# Mutations of a minibinder against a C-type lysozyme inhibitor domain

The target is a C-type lysozyme inhibitor domain-containing protein from Pseudomonadota.

Target sequence: MKTIFAATLAILIALPNAGNSAVMKCQMNIMRIENGEMSGTPHRVAEAILTADAHQFYAVVGERIISSPILSENKGNLAAYHSGAAYFMRKDSFGVIYDDFGYVFDECEKVA

Starting binder sequence: DELVKEAKEIIKEKEKQNGLSSPAKKFLIKILYFFIYEIYKKYKDDDSEEKKEMLKFFRSMIKKLKN

The predicted pose of the binder on its target:
């Protein structure tokens, strides 16, 4: 069964990913925040698949998906604040920081 | 270092605005936690006074923003 919807969806997904996206395998690290202070040393907890373009990123960790909002540039760093979480994208690392903990995705290797 | 320079510029720009809102302070604090993470990662086995001074700077800025 051919549908215009299916063809349109495939084109929209394929074109953005082919043009300006990168797919990477990164290490997900956790940092804990206790009483408003970073506690302990951050450590690696999982592998993640990151997809990123010039303005946003997505991380897949097991069955979880972490999606950034559209990021705004500030001195060469892309960042945004949404729903109490800070999102960062740098040249080779990505972060999501909540009140009590944060994830940082680094040590990224291009997959495709 | 590049990380400290970048953080100082972001903080300096925000401090020039005076009277930072509570959400803006919370955002800046989380940015500072990210930079502390980068220091721990980049200087993992470093025991220098430079590392200690960088950490002191970021921790001090976080304390100021909470108050």
């Amino acid at each position: 069964m051919k549908t215009i919807f299916a063809a349109t969806l495939a084109i929209l997904i394929a074109l953005p990913n082919a043009g300006n996206s990168a797919v990477m395998k990164c290490q997900m690290n956790i940092m804990r925040i206790e009483n408003g202070e970073m506690s302990g040393t951050p450590h690696r907890v999982a592998e993640a698949i990151l997809t990123a373009d010039a303005h946003q990123f997505y991380a897949v960790v097991g069955e979880r998906i972490i999606s950034s909002p559209i990021l705004s540039e500030n001195k060469g760093n892309l960042a945004a604040y949404h729903s109490g979480a800070a999102y960062f994208m740098r040249k080779d690392s990505f972060g999501v920081i909540y009140d009590d903990f944060g994830y940082v995705f680094d040590e990224c290797e291009k997959v495709a | 270092d590049e990380l400290v320079k970048e953080a100082k510029e972001i903080i300096k720009e925000k401090e020039k605005q005076n009277g930072l809102s509570s959400p803006a302070k919370k955002f800046l604090i989380k940015i500072l936690y990210f930079f502390i993470y980068e220091i721990y990662k980049k200087y993992k086995d470093d025991d220098s006074e430079e590392k200690k001074e960088m950490l002191k700077f970021f921790r001090s800025m976080i304390k100021k923003l909470k108050n």

Every structure here is predicted, and every outcome is inferred from those predictions rather than measured.

## Helix 2 and its neighbours against the target's strands

The first mutant changes binder isoleucine 10 to phenylalanine and isoleucine 31 to tyrosine, and predicted binding is essentially unchanged. Both isoleucines only graze the target. Phe10, on helix 1, now reaches target Asn74, while Tyr31, on helix 2, rests against target Phe88 and hydrogen-bonds to Asn77. The added contacts bring no clear benefit, so the starting sequence remains the working design.

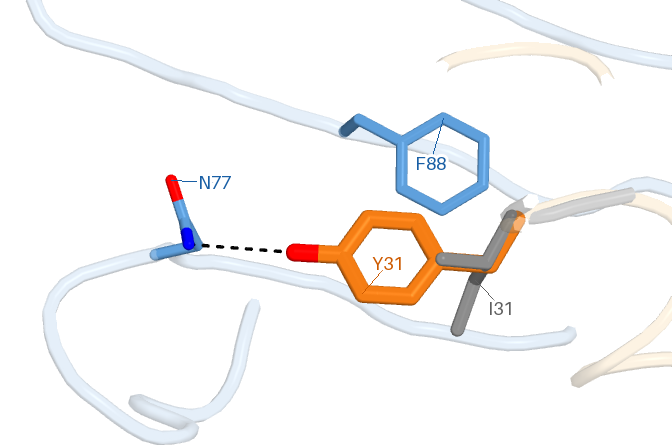
Isoleucine 31 to tyrosine beside target Asn77 and Phe88, with the old side chain gray, the new one orange and target residues blue. Throughout, dashed lines are the polar contacts of just the one model drawn; the description keeps to bonds found in a majority of the models.

Mutating phenylalanine 27 to tryptophan, tyrosine 33 to alanine and isoleucine 36 to serine is also neutral in the prediction. Binder Trp27 keeps the patch formed by target Ala79, Ala80, Tyr81 and Ala86, and adds Phe88. Binder Ala33 retains only target Ile33, and Ser36 largely withdraws from target Met38. The larger ring may offset the two shortened side chains, but none of these mutations is kept.

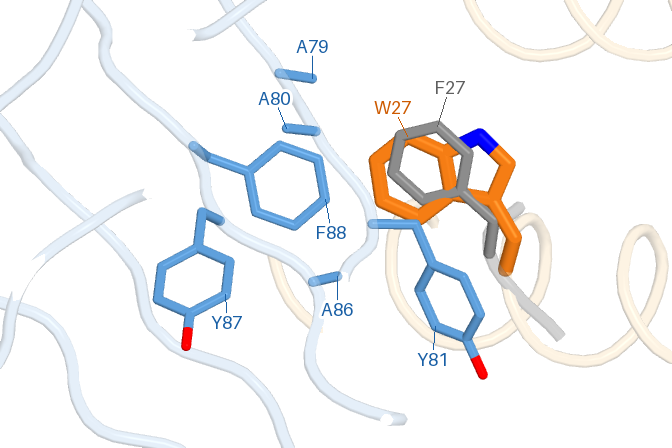
Phenylalanine 27 to tryptophan, with target Ala79, Tyr81, Ala86 and Phe88.

Combining isoleucine 10 to threonine, lysine 30 to tyrosine, tyrosine 33 to phenylalanine and tyrosine 37 to arginine gives a large predicted loss. The binder can no longer be placed reliably. In the working design, Lys30 lies along target Tyr81 and Ile97 and forms a salt bridge with Asp99, while binder Tyr37 hydrogen-bonds to target Asn29 and Asp106. Losing either arrangement could be costly.

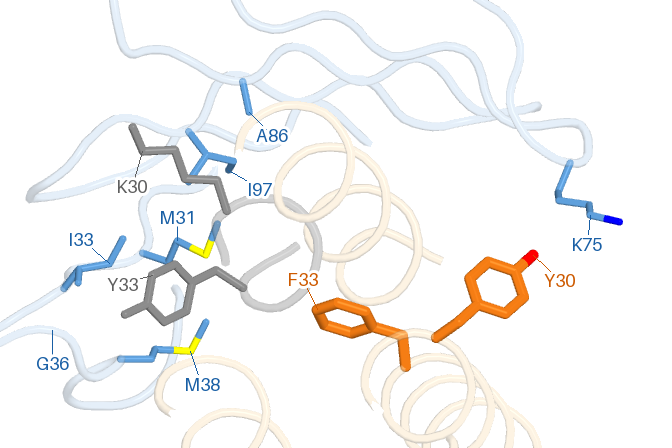
Lysine 30 to tyrosine and tyrosine 33 to phenylalanine, overlaid on the earlier pose near target Met31, Ala86 and Ile97.

The next mutant carries isoleucine 31 to threonine, phenylalanine 34 to histidine, tyrosine 37 to valine and tyrosine 40 to arginine, and it too shows a large predicted loss. No dependable complex emerges. Binder Phe34 and Tyr37 ordinarily meet at target Val104, and binder Tyr40 covers target Met38, Thr41 and Pro42. Smaller or more polar side chains probably break up this aromatic stripe, which runs along successive turns of helix 2.

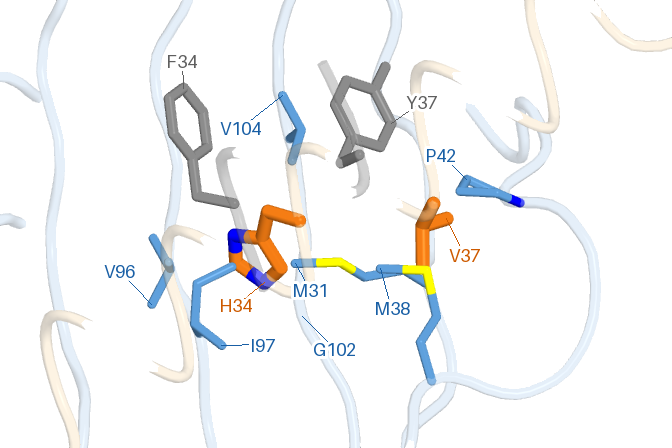
Tyrosine 37 to valine and phenylalanine 34 to histidine, overlaid on the earlier pose near target Pro42, Ile97 and Val104.

Lysine 26 to methionine, phenylalanine 27 to lysine and lysine 30 to methionine together produce a large predicted loss, with the binding mode left uncertain. Binder Lys27 would bring a charge to the mostly nonpolar patch around target Ala79 and Ala86. Methionine at binder position 30 has much of lysine's reach but cannot form a salt bridge with target Asp99. Either change might account for the result.

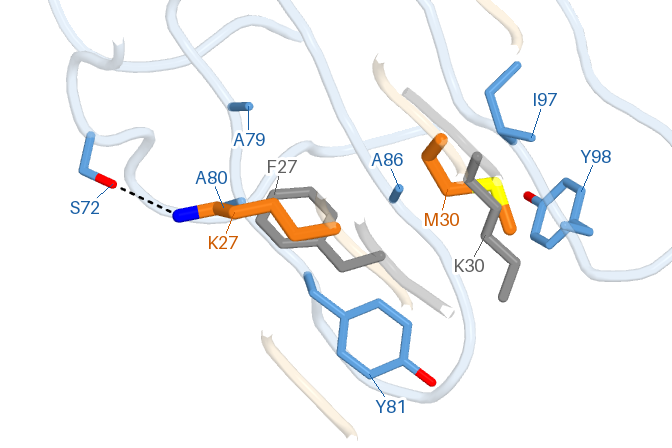
Lysine 30 to methionine and phenylalanine 27 to lysine, with target Ala79, Tyr81, Ala86 and Ile97.

With glutamate 6 to glutamine, isoleucine 36 to asparagine, tyrosine 37 to leucine and lysine 66 to glutamine, the predicted loss is again large. The modelled complex is unreliable, so only the old contacts offer clues. Binder Glu6 pairs with target Arg90, Ile36 leans on target Met38, and Lys66 bonds to the backbone of target Gly36. Leucine also lacks the hydroxyl of binder Tyr37, so several attachments may weaken at once.

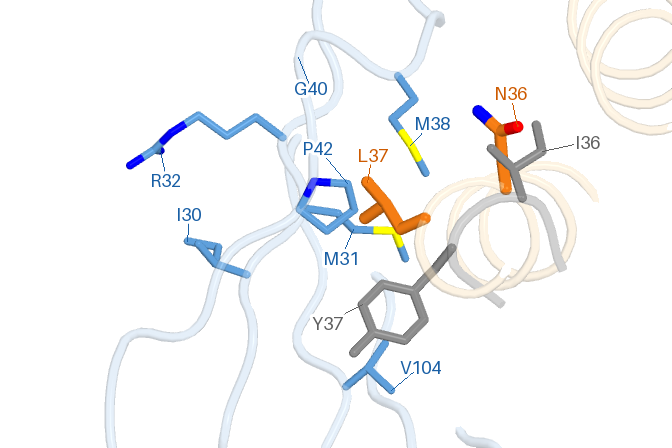
Tyrosine 37 to leucine and isoleucine 36 to asparagine, overlaid on the earlier pose near target Met31, Met38 and Val104.

Changing tyrosine 33 to phenylalanine and isoleucine 62 to valine causes a large predicted loss and leaves no trustworthy placement. Binder Tyr33 hydrogen-bonds to the backbone of target Gly36, a loop residue that Ile62 of helix 3 just brushes. Removing a hydroxyl and a methyl group might loosen this corner in this background, although the contacts do not explain so large an effect.

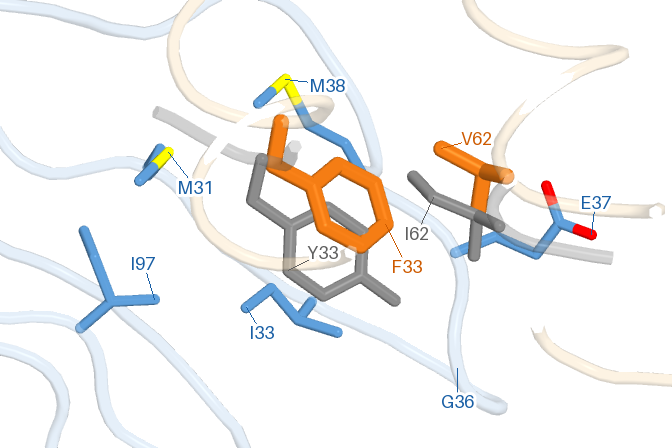
Tyrosine 33 to phenylalanine and isoleucine 62 to valine, overlaid on the earlier pose near target Ile33, Gly36 and Met38.

A mutant with lysine 26 to arginine, phenylalanine 27 to lysine and lysine 41 to leucine registers a large predicted loss. Its position on the target is unresolved. Lysine again replaces the ring facing target Tyr81, and leucine cannot reproduce the salt bridges from binder Lys41 to target Asp106 and Glu107. Both mutants containing Lys27 fare badly, though neither tests it alone.

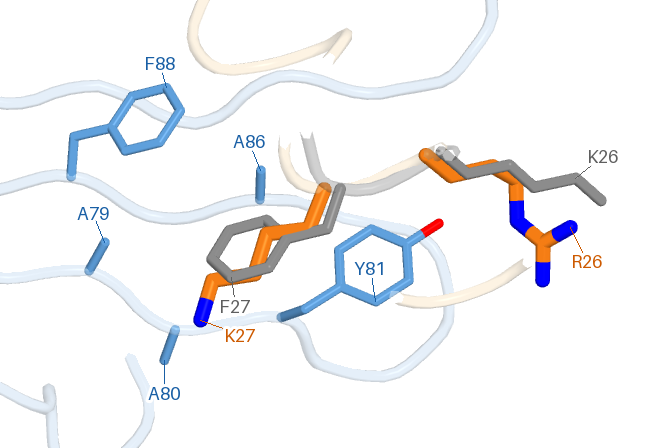
Phenylalanine 27 to lysine and lysine 26 to arginine, overlaid on the earlier pose near target Tyr81, Ala86 and Phe88.

Proline 23 to glutamate with isoleucine 31 to tyrosine yields a predicted gain. Binder Tyr31 settles against target Ala79 and Phe88, and binder Phe27 now reaches Phe88 as well. Position 23 only skims target Tyr81 with either residue. A fuller aromatic cluster may help, as may removing a proline from helix 2, but Tyr31 also appears in the neutral first mutant and cannot take sole credit. Both mutations enter the working design.

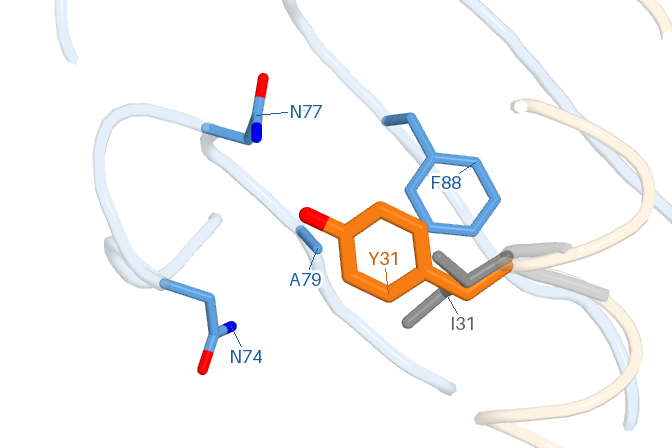
Isoleucine 31 to tyrosine, with target Asn74, Asn77, Ala79 and Phe88.

## The polar rim and adjoining aromatic positions

On this background, glutamate 13 to alanine, tyrosine 33 to phenylalanine and glutamate 38 to lysine bring a large predicted loss, without a credible bound arrangement. In the working design, Tyr33 bonds to the backbone of target Gly36 and Glu37, and binder Glu38 bonds to target Ser93. The mutant also becomes more positive near target Lys75 and Arg90, so repulsion may contribute.

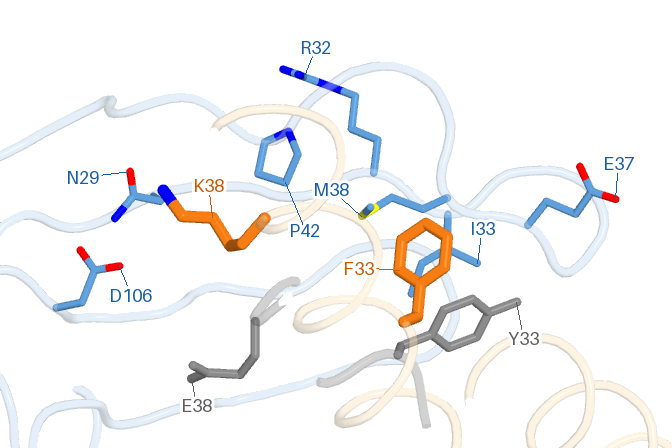
Tyrosine 33 to phenylalanine and glutamate 38 to lysine, overlaid on the earlier pose near target Ile33, Glu37 and Asp106.

Glutamate 9 to aspartate, glutamate 13 to aspartate, phenylalanine 27 to valine and lysine 41 to glutamine result in a predicted loss. Binder Val27 keeps only target Tyr81 from the patch that the ring covers, and Gln41 forfeits the salt bridges to target Asp106 and Glu107. Binder Lys30 also loses its hydrogen bonds to target Tyr81 and Gly84. Closer contact between Asp13 and target Lys75 apparently does not compensate.

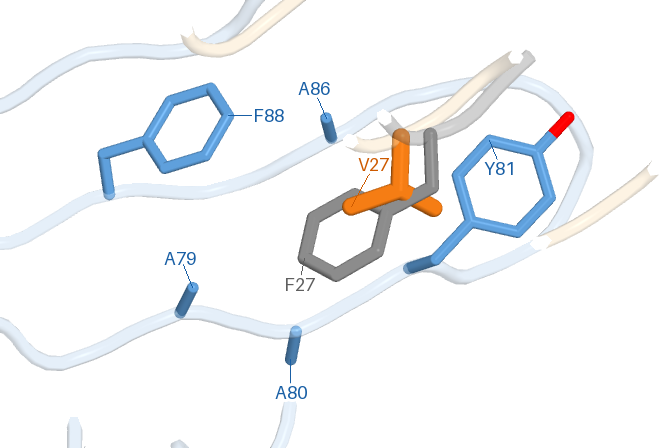
Phenylalanine 27 to valine, with target Ala79, Ala80, Tyr81, Ala86 and Phe88.

For glutamate 23 to phenylalanine paired with lysine 41 to arginine, the outcome is a predicted loss. Binder Phe23 now lies against target Tyr81, while Arg41 keeps the salt bridge to target Asp106 and exchanges Glu107 for Asp92. These contacts look reasonable and do not explain the decline.

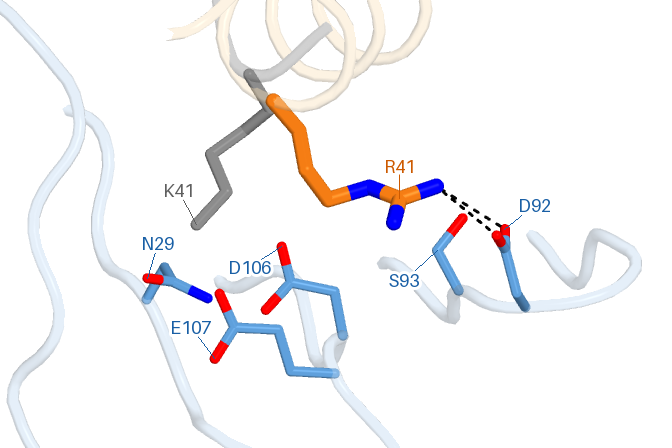
Lysine 41 to arginine, with target Asp92, Asp106 and Glu107.

## Helix 1 and the target's loops

Isoleucine 10 to phenylalanine, tyrosine 33 to phenylalanine and phenylalanine 35 to methionine together give a large predicted gain. Binder Phe10 lies across target Asn74 and Asn77, with a backbone hydrogen bond to Asn74. Binder Phe33 gives up tyrosine's hydrogen bonds but spreads onto target Met31 and Met38, nonpolar partners suited to its ring. Met35, like its predecessor, hardly meets target Arg90, while binder Phe34 extends to target Phe94 and Gly95.

All three mutations join the working design. Because Phe10 also occurs in a neutral mutant and Phe33 in three with large predicted losses, the benefit seems to depend on the surrounding sequence and cannot be assigned to one residue.

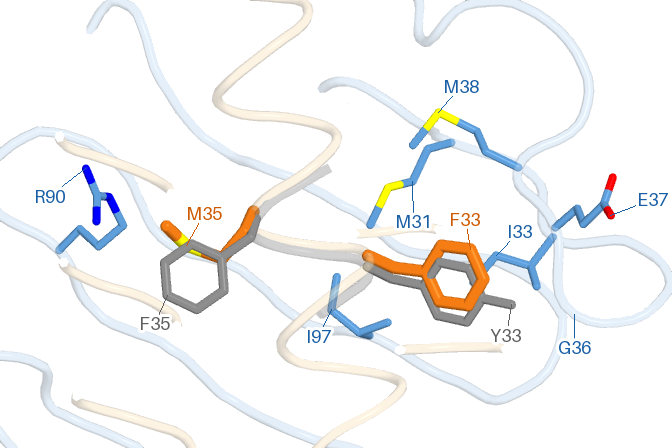
Tyrosine 33 to phenylalanine and phenylalanine 35 to methionine, with target Met31, Ile33, Met38 and Arg90.

Adding glutamate 13 to asparagine, glutamate 38 to asparagine, serine 48 to isoleucine and methionine 54 to alanine produces a further predicted gain. Binder Asn13 acquires a hydrogen bond to target Asn74, a natural pairing for two amides. Binder Asn38 keeps the bond to target Ser93 but loses a salt bridge to Arg90, and binder positions 48 and 54 make no lasting target contact. The new bond is a plausible contributor, though it is not tested separately. The working design takes all four mutations.

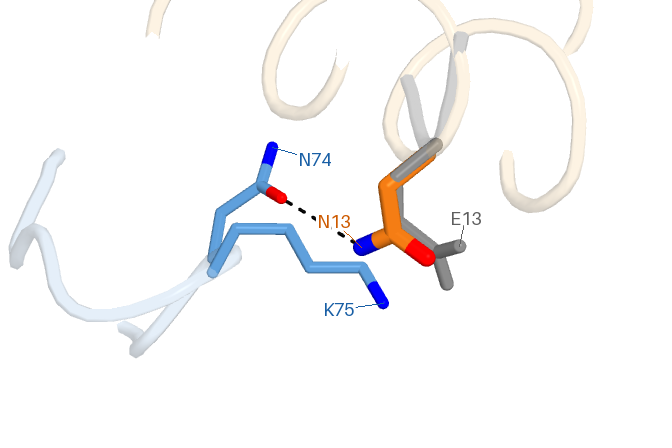
Glutamate 13 to asparagine, with target Asn74 and Lys75.

The mutant bearing glutamate 15 to leucine, lysine 42 to asparagine and aspartate 45 to glycine shows a large predicted loss. None of the original residues steadily contacts the target, and Asn42 merely grazes target Asp106. Yet binder Phe10 loses its hydrogen bond to target Asn74 and its packing against Asn77 and Ala79. The effect is probably indirect, perhaps a shift of helix 1 after the removal of charges and the addition of a flexible loop glycine.

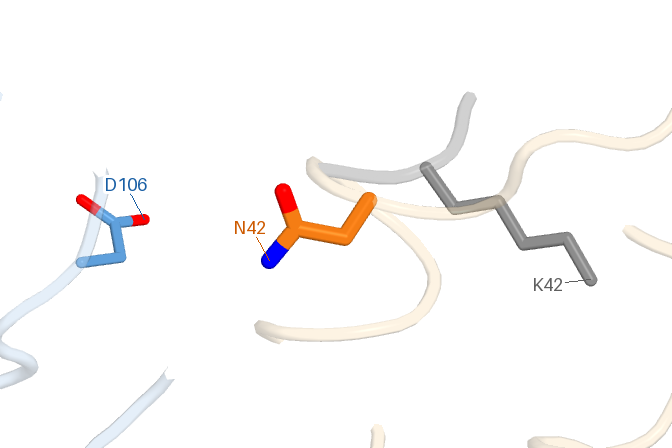
Lysine 42 to asparagine, with target Asp106.

Phenylalanine 27 to tyrosine plus phenylalanine 33 to glycine also leads to a large predicted loss. Binder Tyr27 keeps the same partners, but Gly33 abandons the target loop at Ile33, Gly36, Glu37 and Met38. Hydrogen bonds from binder Phe10 to target Asn74 and from binder Lys30 to target Tyr81 disappear too. Glycine, which leaves a gap and tends to destabilize helices, is the likelier cause, although the added hydroxyl may also matter.

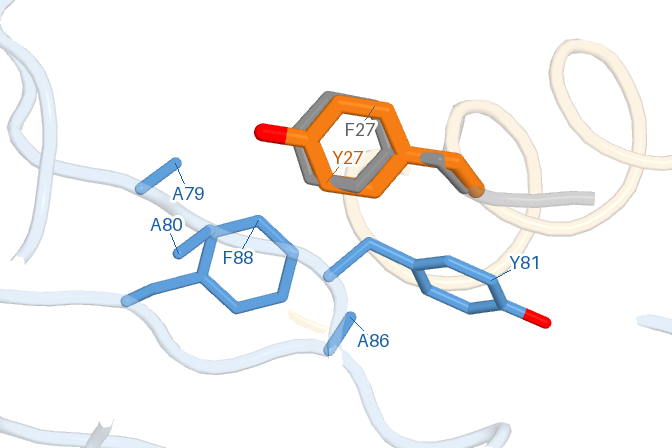
Phenylalanine 27 to tyrosine, with target Ala79, Tyr81, Ala86 and Phe88.

Mutating phenylalanine 33 to valine and tyrosine 40 to leucine incurs a large predicted loss, and the complex is no longer well defined. In the working design, both rings touch target Met38, with Tyr40 also covering target Thr41 and Pro42. The replacements are hydrophobic but smaller, suggesting that this loop needs broad side chains at one or both positions.

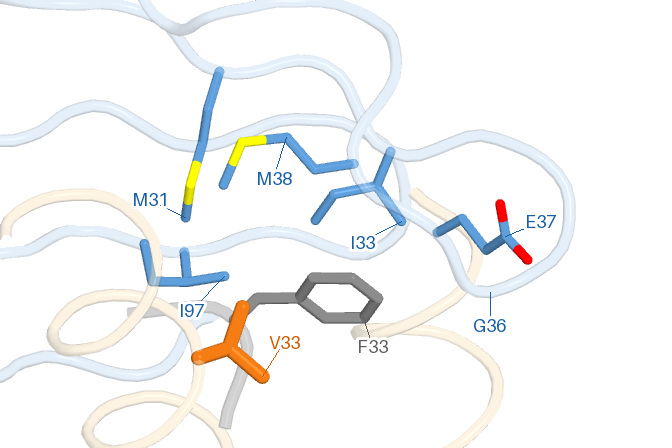
Phenylalanine 33 to valine, overlaid on the earlier pose near target Ile33, Gly36, Glu37 and Met38.

## The whole interface

The best design carries Phe10, Asn13, Glu23, Tyr31, Phe33, Met35, Asn38, Ile48 and Ala54. It shows a large predicted gain over the start, with a confidently modelled interface.

Final binder sequence: DELVKEAKEFIKNKEKQNGLSSEAKKFLIKYLFFMIYNIYKKYKDDDIEEKKEALKFFRSMIKKLKN

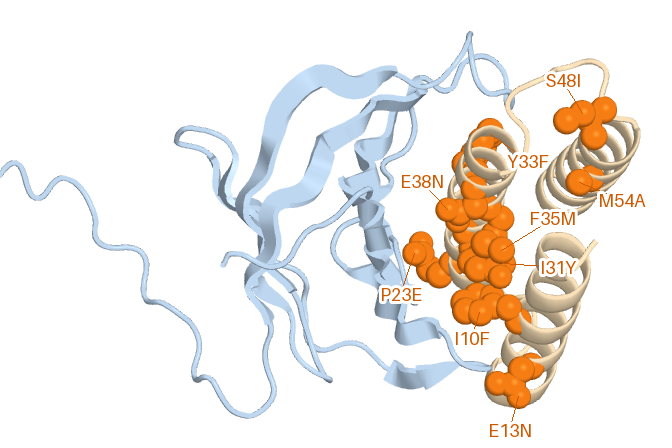
The final complex, with the target pale blue, the binder pale orange and side chains that differ from the start as orange spheres.

The predictions favor an aromatic face on binder helix 2. Phe27 and Tyr31 cover the region around target Phe88, Phe34 and Tyr37 lie on the strands near target Val104, and Phe33 and Tyr40 hold the loop around target Met38. Polar contacts complete this face: binder Lys30 pairs with target Asp99, Lys41 with target Asp106 and Glu107, and Tyr37 with target Asn29 and Asp106, while a neutral Asn38 suffices for target Ser93. On helix 1, the favored combination has Glu6 opposite target Arg90, with a ring at position 10 and an amide at position 13 beside target Asn74.

Because every mutant combines mutations, these preferences are inferences. The predictions generally disfavor shrinking or charging the aromatic positions, particularly 27 and 37, and replacing the lysines at 30 and 41. They also favor caution with charged and loop residues outside the interface, where mutations can accompany the loss of contacts elsewhere on the binder.